Edits to a minibinder against bacteriophage lambda head decoration protein D

The target is bacteriophage lambda head decoration protein D.

Target sequence: MKNFISQGNTLTFTNDTGAPISSGSGALLGTIFGVAAGDIAENASGILNLVGTYELAKAPSEAWSLGTAVYWDNTAKHCTNVATDNTLIGAAIEAVGGGATDILGKVRLNGSFG

Starting binder sequence: SPEESNRRLLEAAGIIMDLYARSAVKGLMNGDLKEARKSGRKLIDFFNAVVEEMERRRRAEEAAQ

In silico complex, binder last:
């Protein structure tokens, strides 16, 4: 296949967000969402994983079911089931409660942009 | 591992506490004392919930020994 470049599972980028990005954190670059493959200093080159299943920060007091559509809140820097003003990034792969300390959730990234 | 799970929880909790604290200070600086008090209460309530969760995890780990 002569037009194949890559699997499209990762993106190399220069971190110009104004702050360092911690390994395993979500990052939104325009409409592209991914999970940082390592710590990425400001103005440094780094890699986002665009697909895969990750444990990500989740809005507190918000219950998810298996298959719940998951959005990234780029202001709060966490996942939420609220679509308004947020970016669809995938779906929950297991249920998680709505307790005040249920602040991590497992998300399969859909690789879509929205 | 329980240690890694606790670390991930506390790292996420720290970010949330920082957001509430900054919101409380912003309210105070803007003279919006009602919003400042609301953010401060969220911080206190969340902190207490995190402490209770860590105590619960410690008891569960002890019971598993």

Nothing here was measured in a lab: every structure and every outcome is a computed prediction.

Trial 1. R8Q/A12T/E53L changes binder R8, which forms a salt bridge with target E55, A12, which lies against target I103, and E53, which rests on target T101. The predicted effect on binding is unfavorable. The variant cannot be placed on the target with confidence, so there are no new contacts to read. Losing the charge pair is a plausible cause, though any of the three edits could contribute.

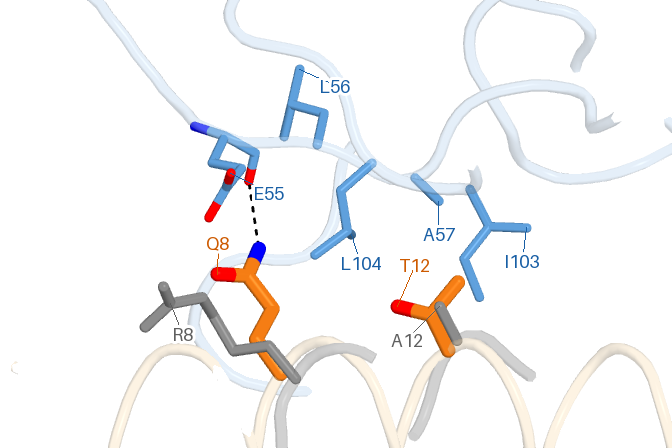
R8Q and A12T near target E55, L56, A57, I103 and L104, with old side chains gray, new ones orange and target residues blue. Dashes in these pictures mark polar contacts in a single prediction; the description keeps to bonds found in a majority of the models.

Trial 2. A13T/A49S replaces two binder alanines at the margin of the interface: A13 grazes target I103, and A49 grazes target A100 and T101. The pair is expected to weaken binding greatly. No reliable pose emerges. Threonine and serine both favor helices less than alanine does, so the cost may lie in the binder's own fold.

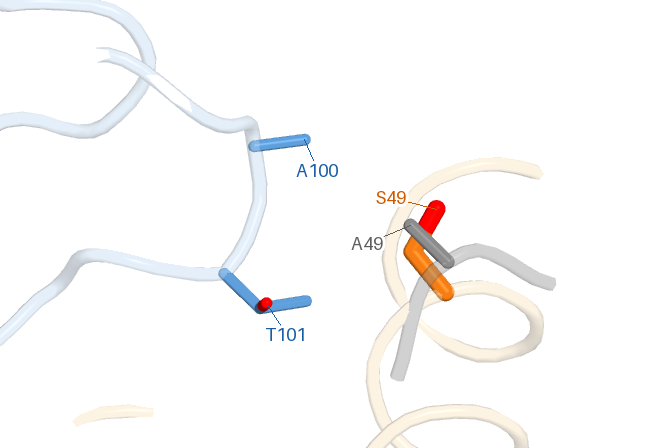
A49S beside target A100 and T101.

Trial 3. L9F/G40Y enlarges binder L9, which sits against target I103, and G40, which has no lasting contact with the target. Introduced into the binder, these edits leave the predicted affinity about the same, and the starting design remains the baseline. F9 reaches target T101 as well as I103, while Y40 stays out of the interface. There appears to be room for a ring at position 9.

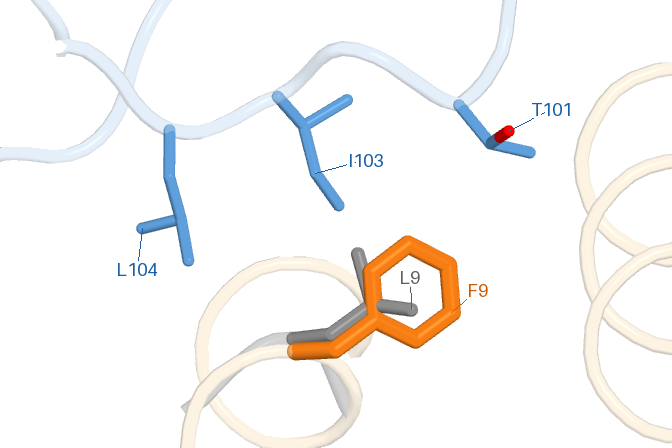
L9F with target T101, I103 and L104.

Trial 4. L9R/E53Y alters the binder leucine on target I103 and the glutamate on target T101. For binding, the prediction is unfavorable. The binder's position becomes uncertain. Since phenylalanine was accommodated at position 9, arginine's charge beside a hydrophobic isoleucine is a likelier problem than its size, although E53Y may share the blame.

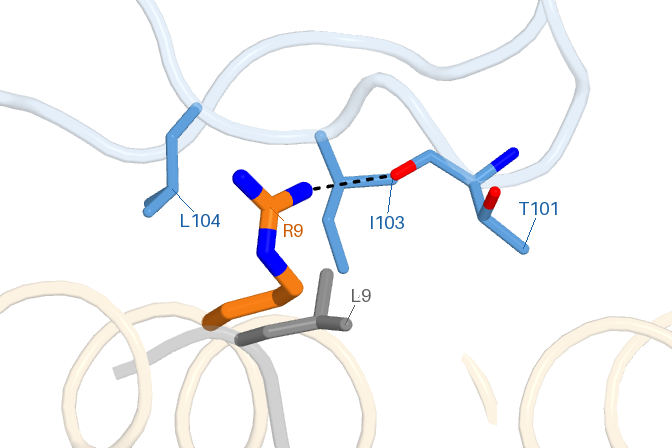
L9R with target T101, I103 and L104.

Trial 5. R8N/A13L swaps the binder arginine paired with target E55 and the alanine that skims target I103. This combination is expected to weaken binding sharply. It yields no dependable complex. Asparagine is short and neutral and cannot make the salt bridge, and leucine may crowd a space that suits alanine.

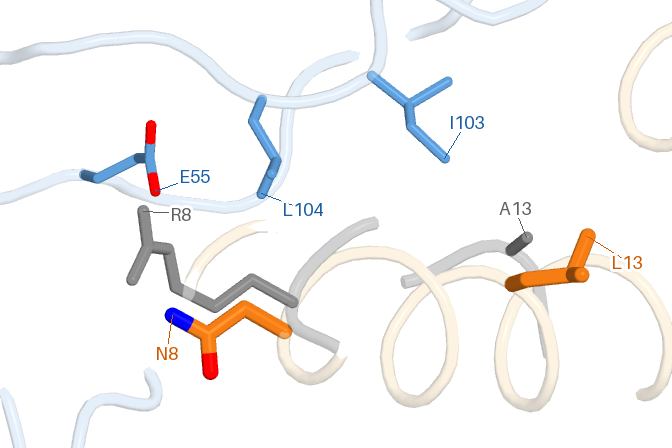
R8N and A13L overlaid on the baseline pose, with target E55, I103 and L104.

Trial 6. L9F/A12L adds bulk at binder L9 and A12, both of which lean on target I103. With these edits in the binder, the computed affinity is severely compromised. No convincing pose is found. Because L9F was tolerated in trial 3, suspicion falls on A12L: the helix probably passes too close to the target here to fit a leucine.

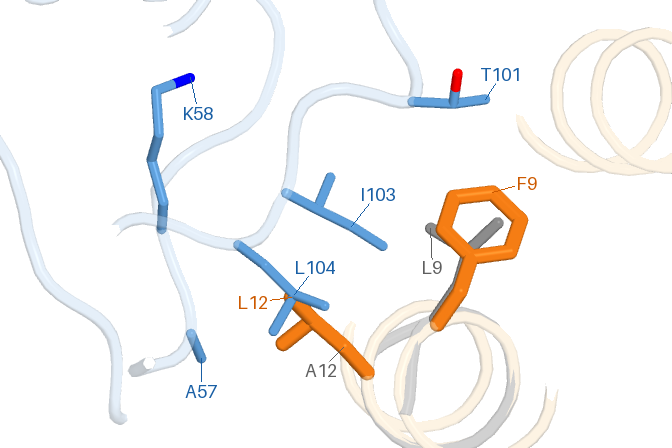
L9F and A12L overlaid on the baseline pose, with target A57, K58, T101, I103 and L104.

Trial 7. A21G/V51R edits one residue in each binder helix, neither in steady contact with the target. The predicted effect is strongly unfavorable. The binder has no well-defined placement, and the interface contacts do not explain why. A flexible glycine within a helix, or a charge in place of valine, might destabilize the fold.

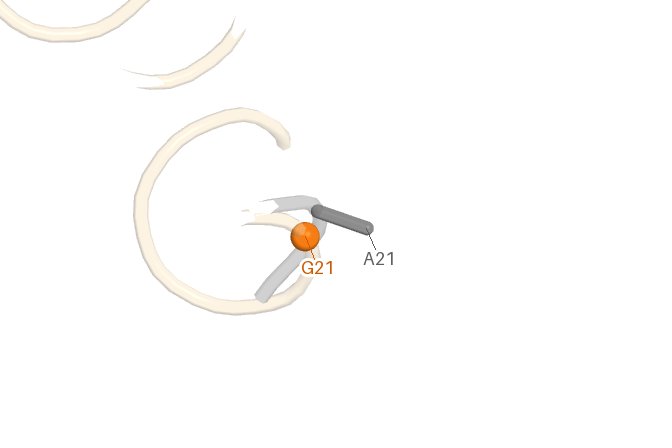
A21G overlaid on the baseline pose, with no target residue near enough to draw.

Trial 8. R8H/E53F puts rings in place of binder R8, the partner of target E55, and binder E53, which touches target T101. It is expected to weaken binding substantially. The modelled complex is too uncertain to interpret. Histidine is shorter than arginine and mostly uncharged at neutral pH, so it is probably a poor partner for the glutamate; the part played by E53F is unresolved.

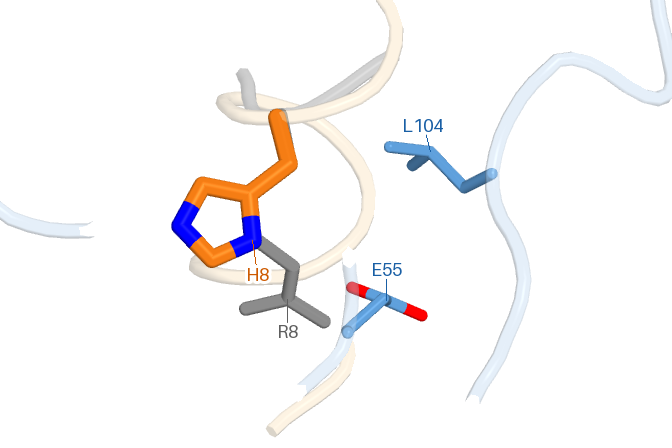
R8H overlaid on the baseline pose, with target E55 and L104.

Trial 9. R8S/A49V/V50A changes the binder's salt-bridging arginine along with A49, which brushes target A100 and T101, and V50, which brushes target T101. Built into the binder, the set gives a much lower predicted affinity. There is no trustworthy pose. Serine cannot pair its charge with target E55 as arginine does, having none, and the other edits may disturb how the helices fit together.

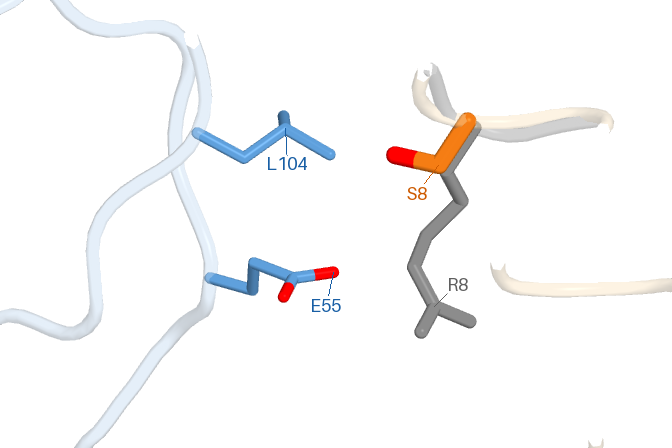
R8S overlaid on the baseline pose, with target E55 and L104.

Trial 10. R8L/A12S/F46V replaces the binder arginine at target E55, together with A12 and F46, which meet target I103 from different helices. The computed result is highly unfavorable. The variant finds no settled position. Losing the salt bridge while thinning the hydrophobic cover over target I103 could account for this.

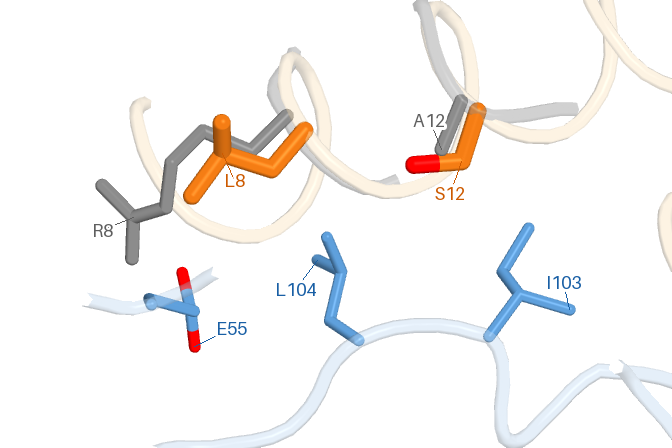
A12S and R8L overlaid on the baseline pose, with target E55, I103 and L104.

Trial 11. L9I/S39A/K42L exchanges the binder leucine on target I103 for its isomer and alters S39 and K42, which make no persistent target contact. These edits are expected to weaken binding markedly. No pose is credible, and the old contacts offer little explanation. Isoleucine's branch near the backbone may fit poorly, or the second-helix edits may act through the fold.

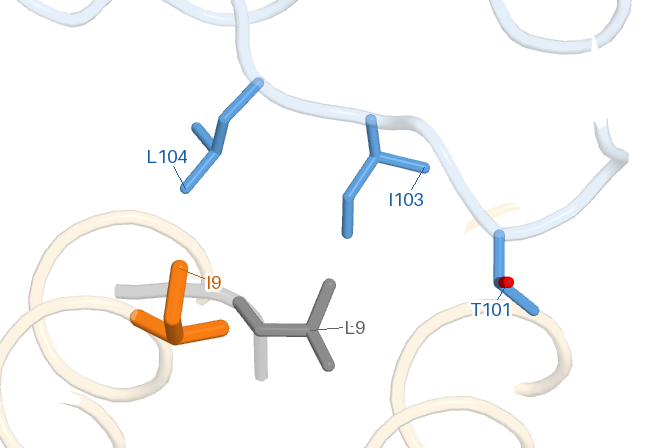
L9I with target T101, I103 and L104.

Trial 12. L9F/E11K/I16V changes binder L9, on target I103, E11, which has no stable target partner, and I16, on target P60 and I103. Introduced into the binder, the set gives an improved predicted affinity and becomes the baseline. K11 hydrogen-bonds to target S25 and the backbone of target S23, F9 spans target T101 and I103, and V16 keeps only target P60. Elsewhere, binder I15 gains contact with target K77, while binder E53 leaves target T101. Lysine's long reach and hydrogen-bond donor make it an attractive explanation, especially as L9F brought no gain in trial 3, but its effect is not isolated.

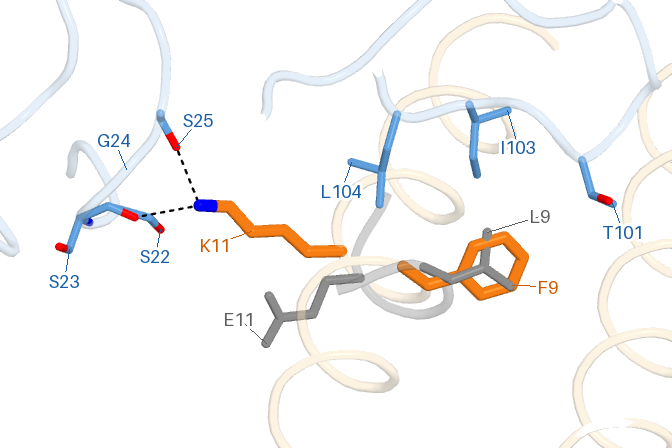
L9F and E11K with target S22, S23, G24, S25, T101, I103 and L104.

Trial 13. K11Q/Y20L/A49K replaces the binder lysine bonded to target S23 and S25, plus Y20 and A49, which lightly touch target P60 and T101 respectively. Against the new baseline, the prediction is very unfavorable. The binder can no longer be positioned reliably. Glutamine may be too short to reproduce lysine's hydrogen bonds, though the other edits could matter as much.

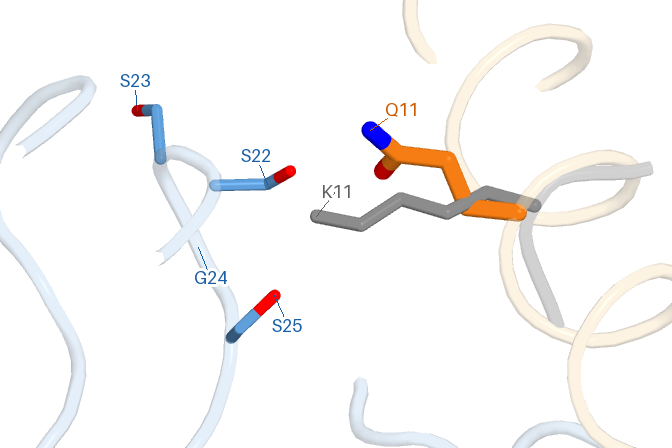
K11Q with target S22, S23, G24 and S25.

Trial 14. R8L/V16F/A49I puts large hydrophobic side chains at binder R8, paired with target E55, V16, on target P60, and A49, just within reach of target T101. It is expected to weaken binding. Here the pose is readable: F16 lies against target K58, A59, P60, H78 and I103, and I49 meets target A100, but L8 only grazes target E55 and L104. Binder A12 and E53 pick up target A57 and T101 respectively, while binder I15 loses target K77. The added packing apparently fails to repay the lost salt bridge, or the bulkier residues may shift the helix.

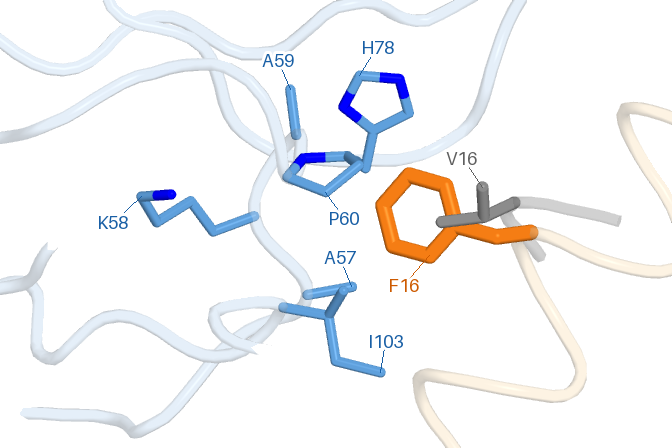
V16F with target A57, K58, A59, P60, H78 and I103.

Trial 15. L19Y/E52R changes binder L19, which rests on target A76, and E52, which has no consistent target contact. Added to the binder, the pair gives a greatly improved predicted affinity and is carried forward as the baseline. Y19 covers target T75 as well as A76, and binder R22 gains a hydrogen bond to the backbone of target T75. The broader ring plausibly seats this end of the helix against the target loop. R52 remains outside the interface, but an indirect effect through charge or helix stability is possible.

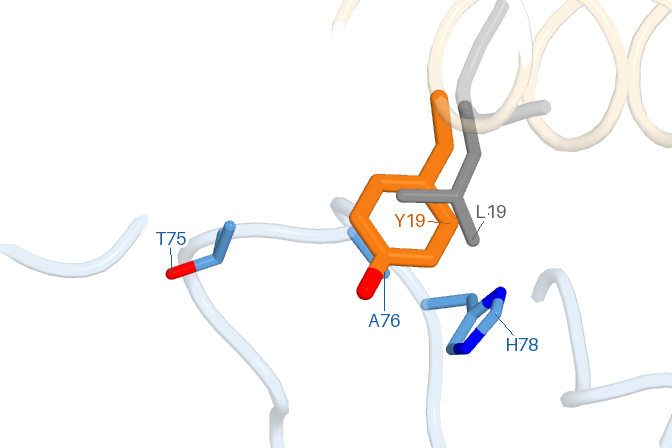
L19Y with target T75, A76 and H78.

Trial 16. F9E/A12K/A13L alters binder F9, on target T101 and I103, A12, now on target I103 and L104, and A13, at the edge of target I103. The predicted effect is strongly unfavorable. No clear binding pose remains. Charged side chains are probably costly to bury against this hydrophobic patch, and the added bulk at positions 12 and 13 may hold the helix away.

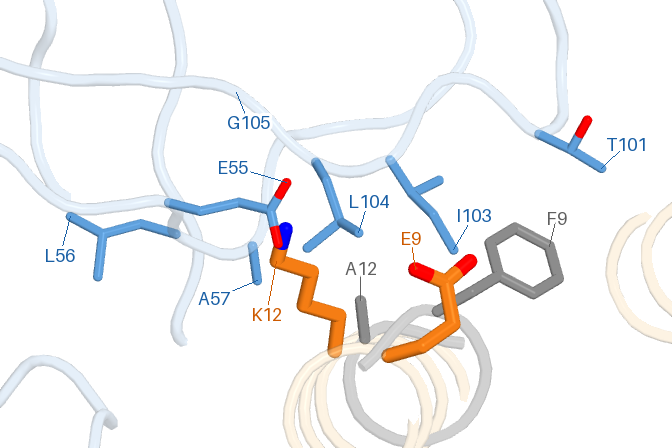
A12K and F9E overlaid on the baseline pose, with target E55, L56, A57, T101, I103, L104 and G105.

The best design overall comes from trial 15 and carries L9F/E11K/I16V/L19Y/E52R. Its interface is modelled with confidence, and it is predicted to bind far better than the starting design.

Final binder sequence: SPEESNRRFLKAAGIVMDYYARSAVKGLMNGDLKEARKSGRKLIDFFNAVVREMERRRRAEEAAQ

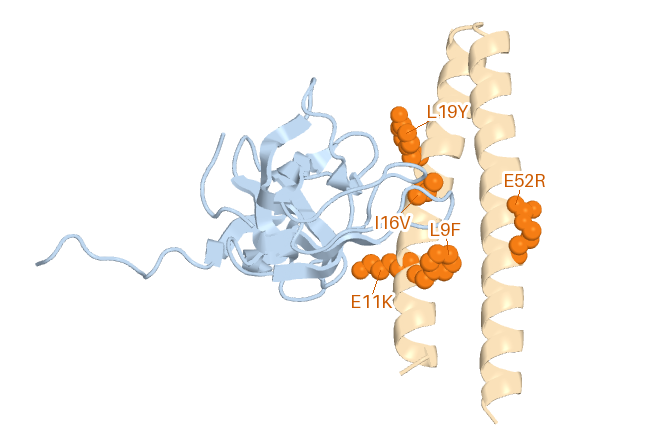
The whole final complex, with the target pale blue, the binder pale orange and the side chains that differ from the start as orange spheres.

Against this target, the predictions favor a hydrophobic center flanked by polar contacts, presented mostly by the binder's first helix. At the center, target I103 is covered by leucine or phenylalanine at binder position 9, a small alanine at 12, and F46 from the second helix. The favored polar anchors are arginine at 8, paired with target E55, and lysine at 11, which in the final model hydrogen-bonds to target S22, S25 and the S23 backbone. Farther along, binder I15 and V16 offer aliphatic surfaces to target K77 and P60, the Y19 ring covers target T75 and A76, and binder R22 bonds to the target T75 backbone.

The predictions argue against replacing binder R8, putting charge at 9 or 12, enlarging the alanines at 12, 13 and 49, and assuming that residues away from the interface are free to change. Since every edit was tested alongside others, these preferences for single positions remain inferences.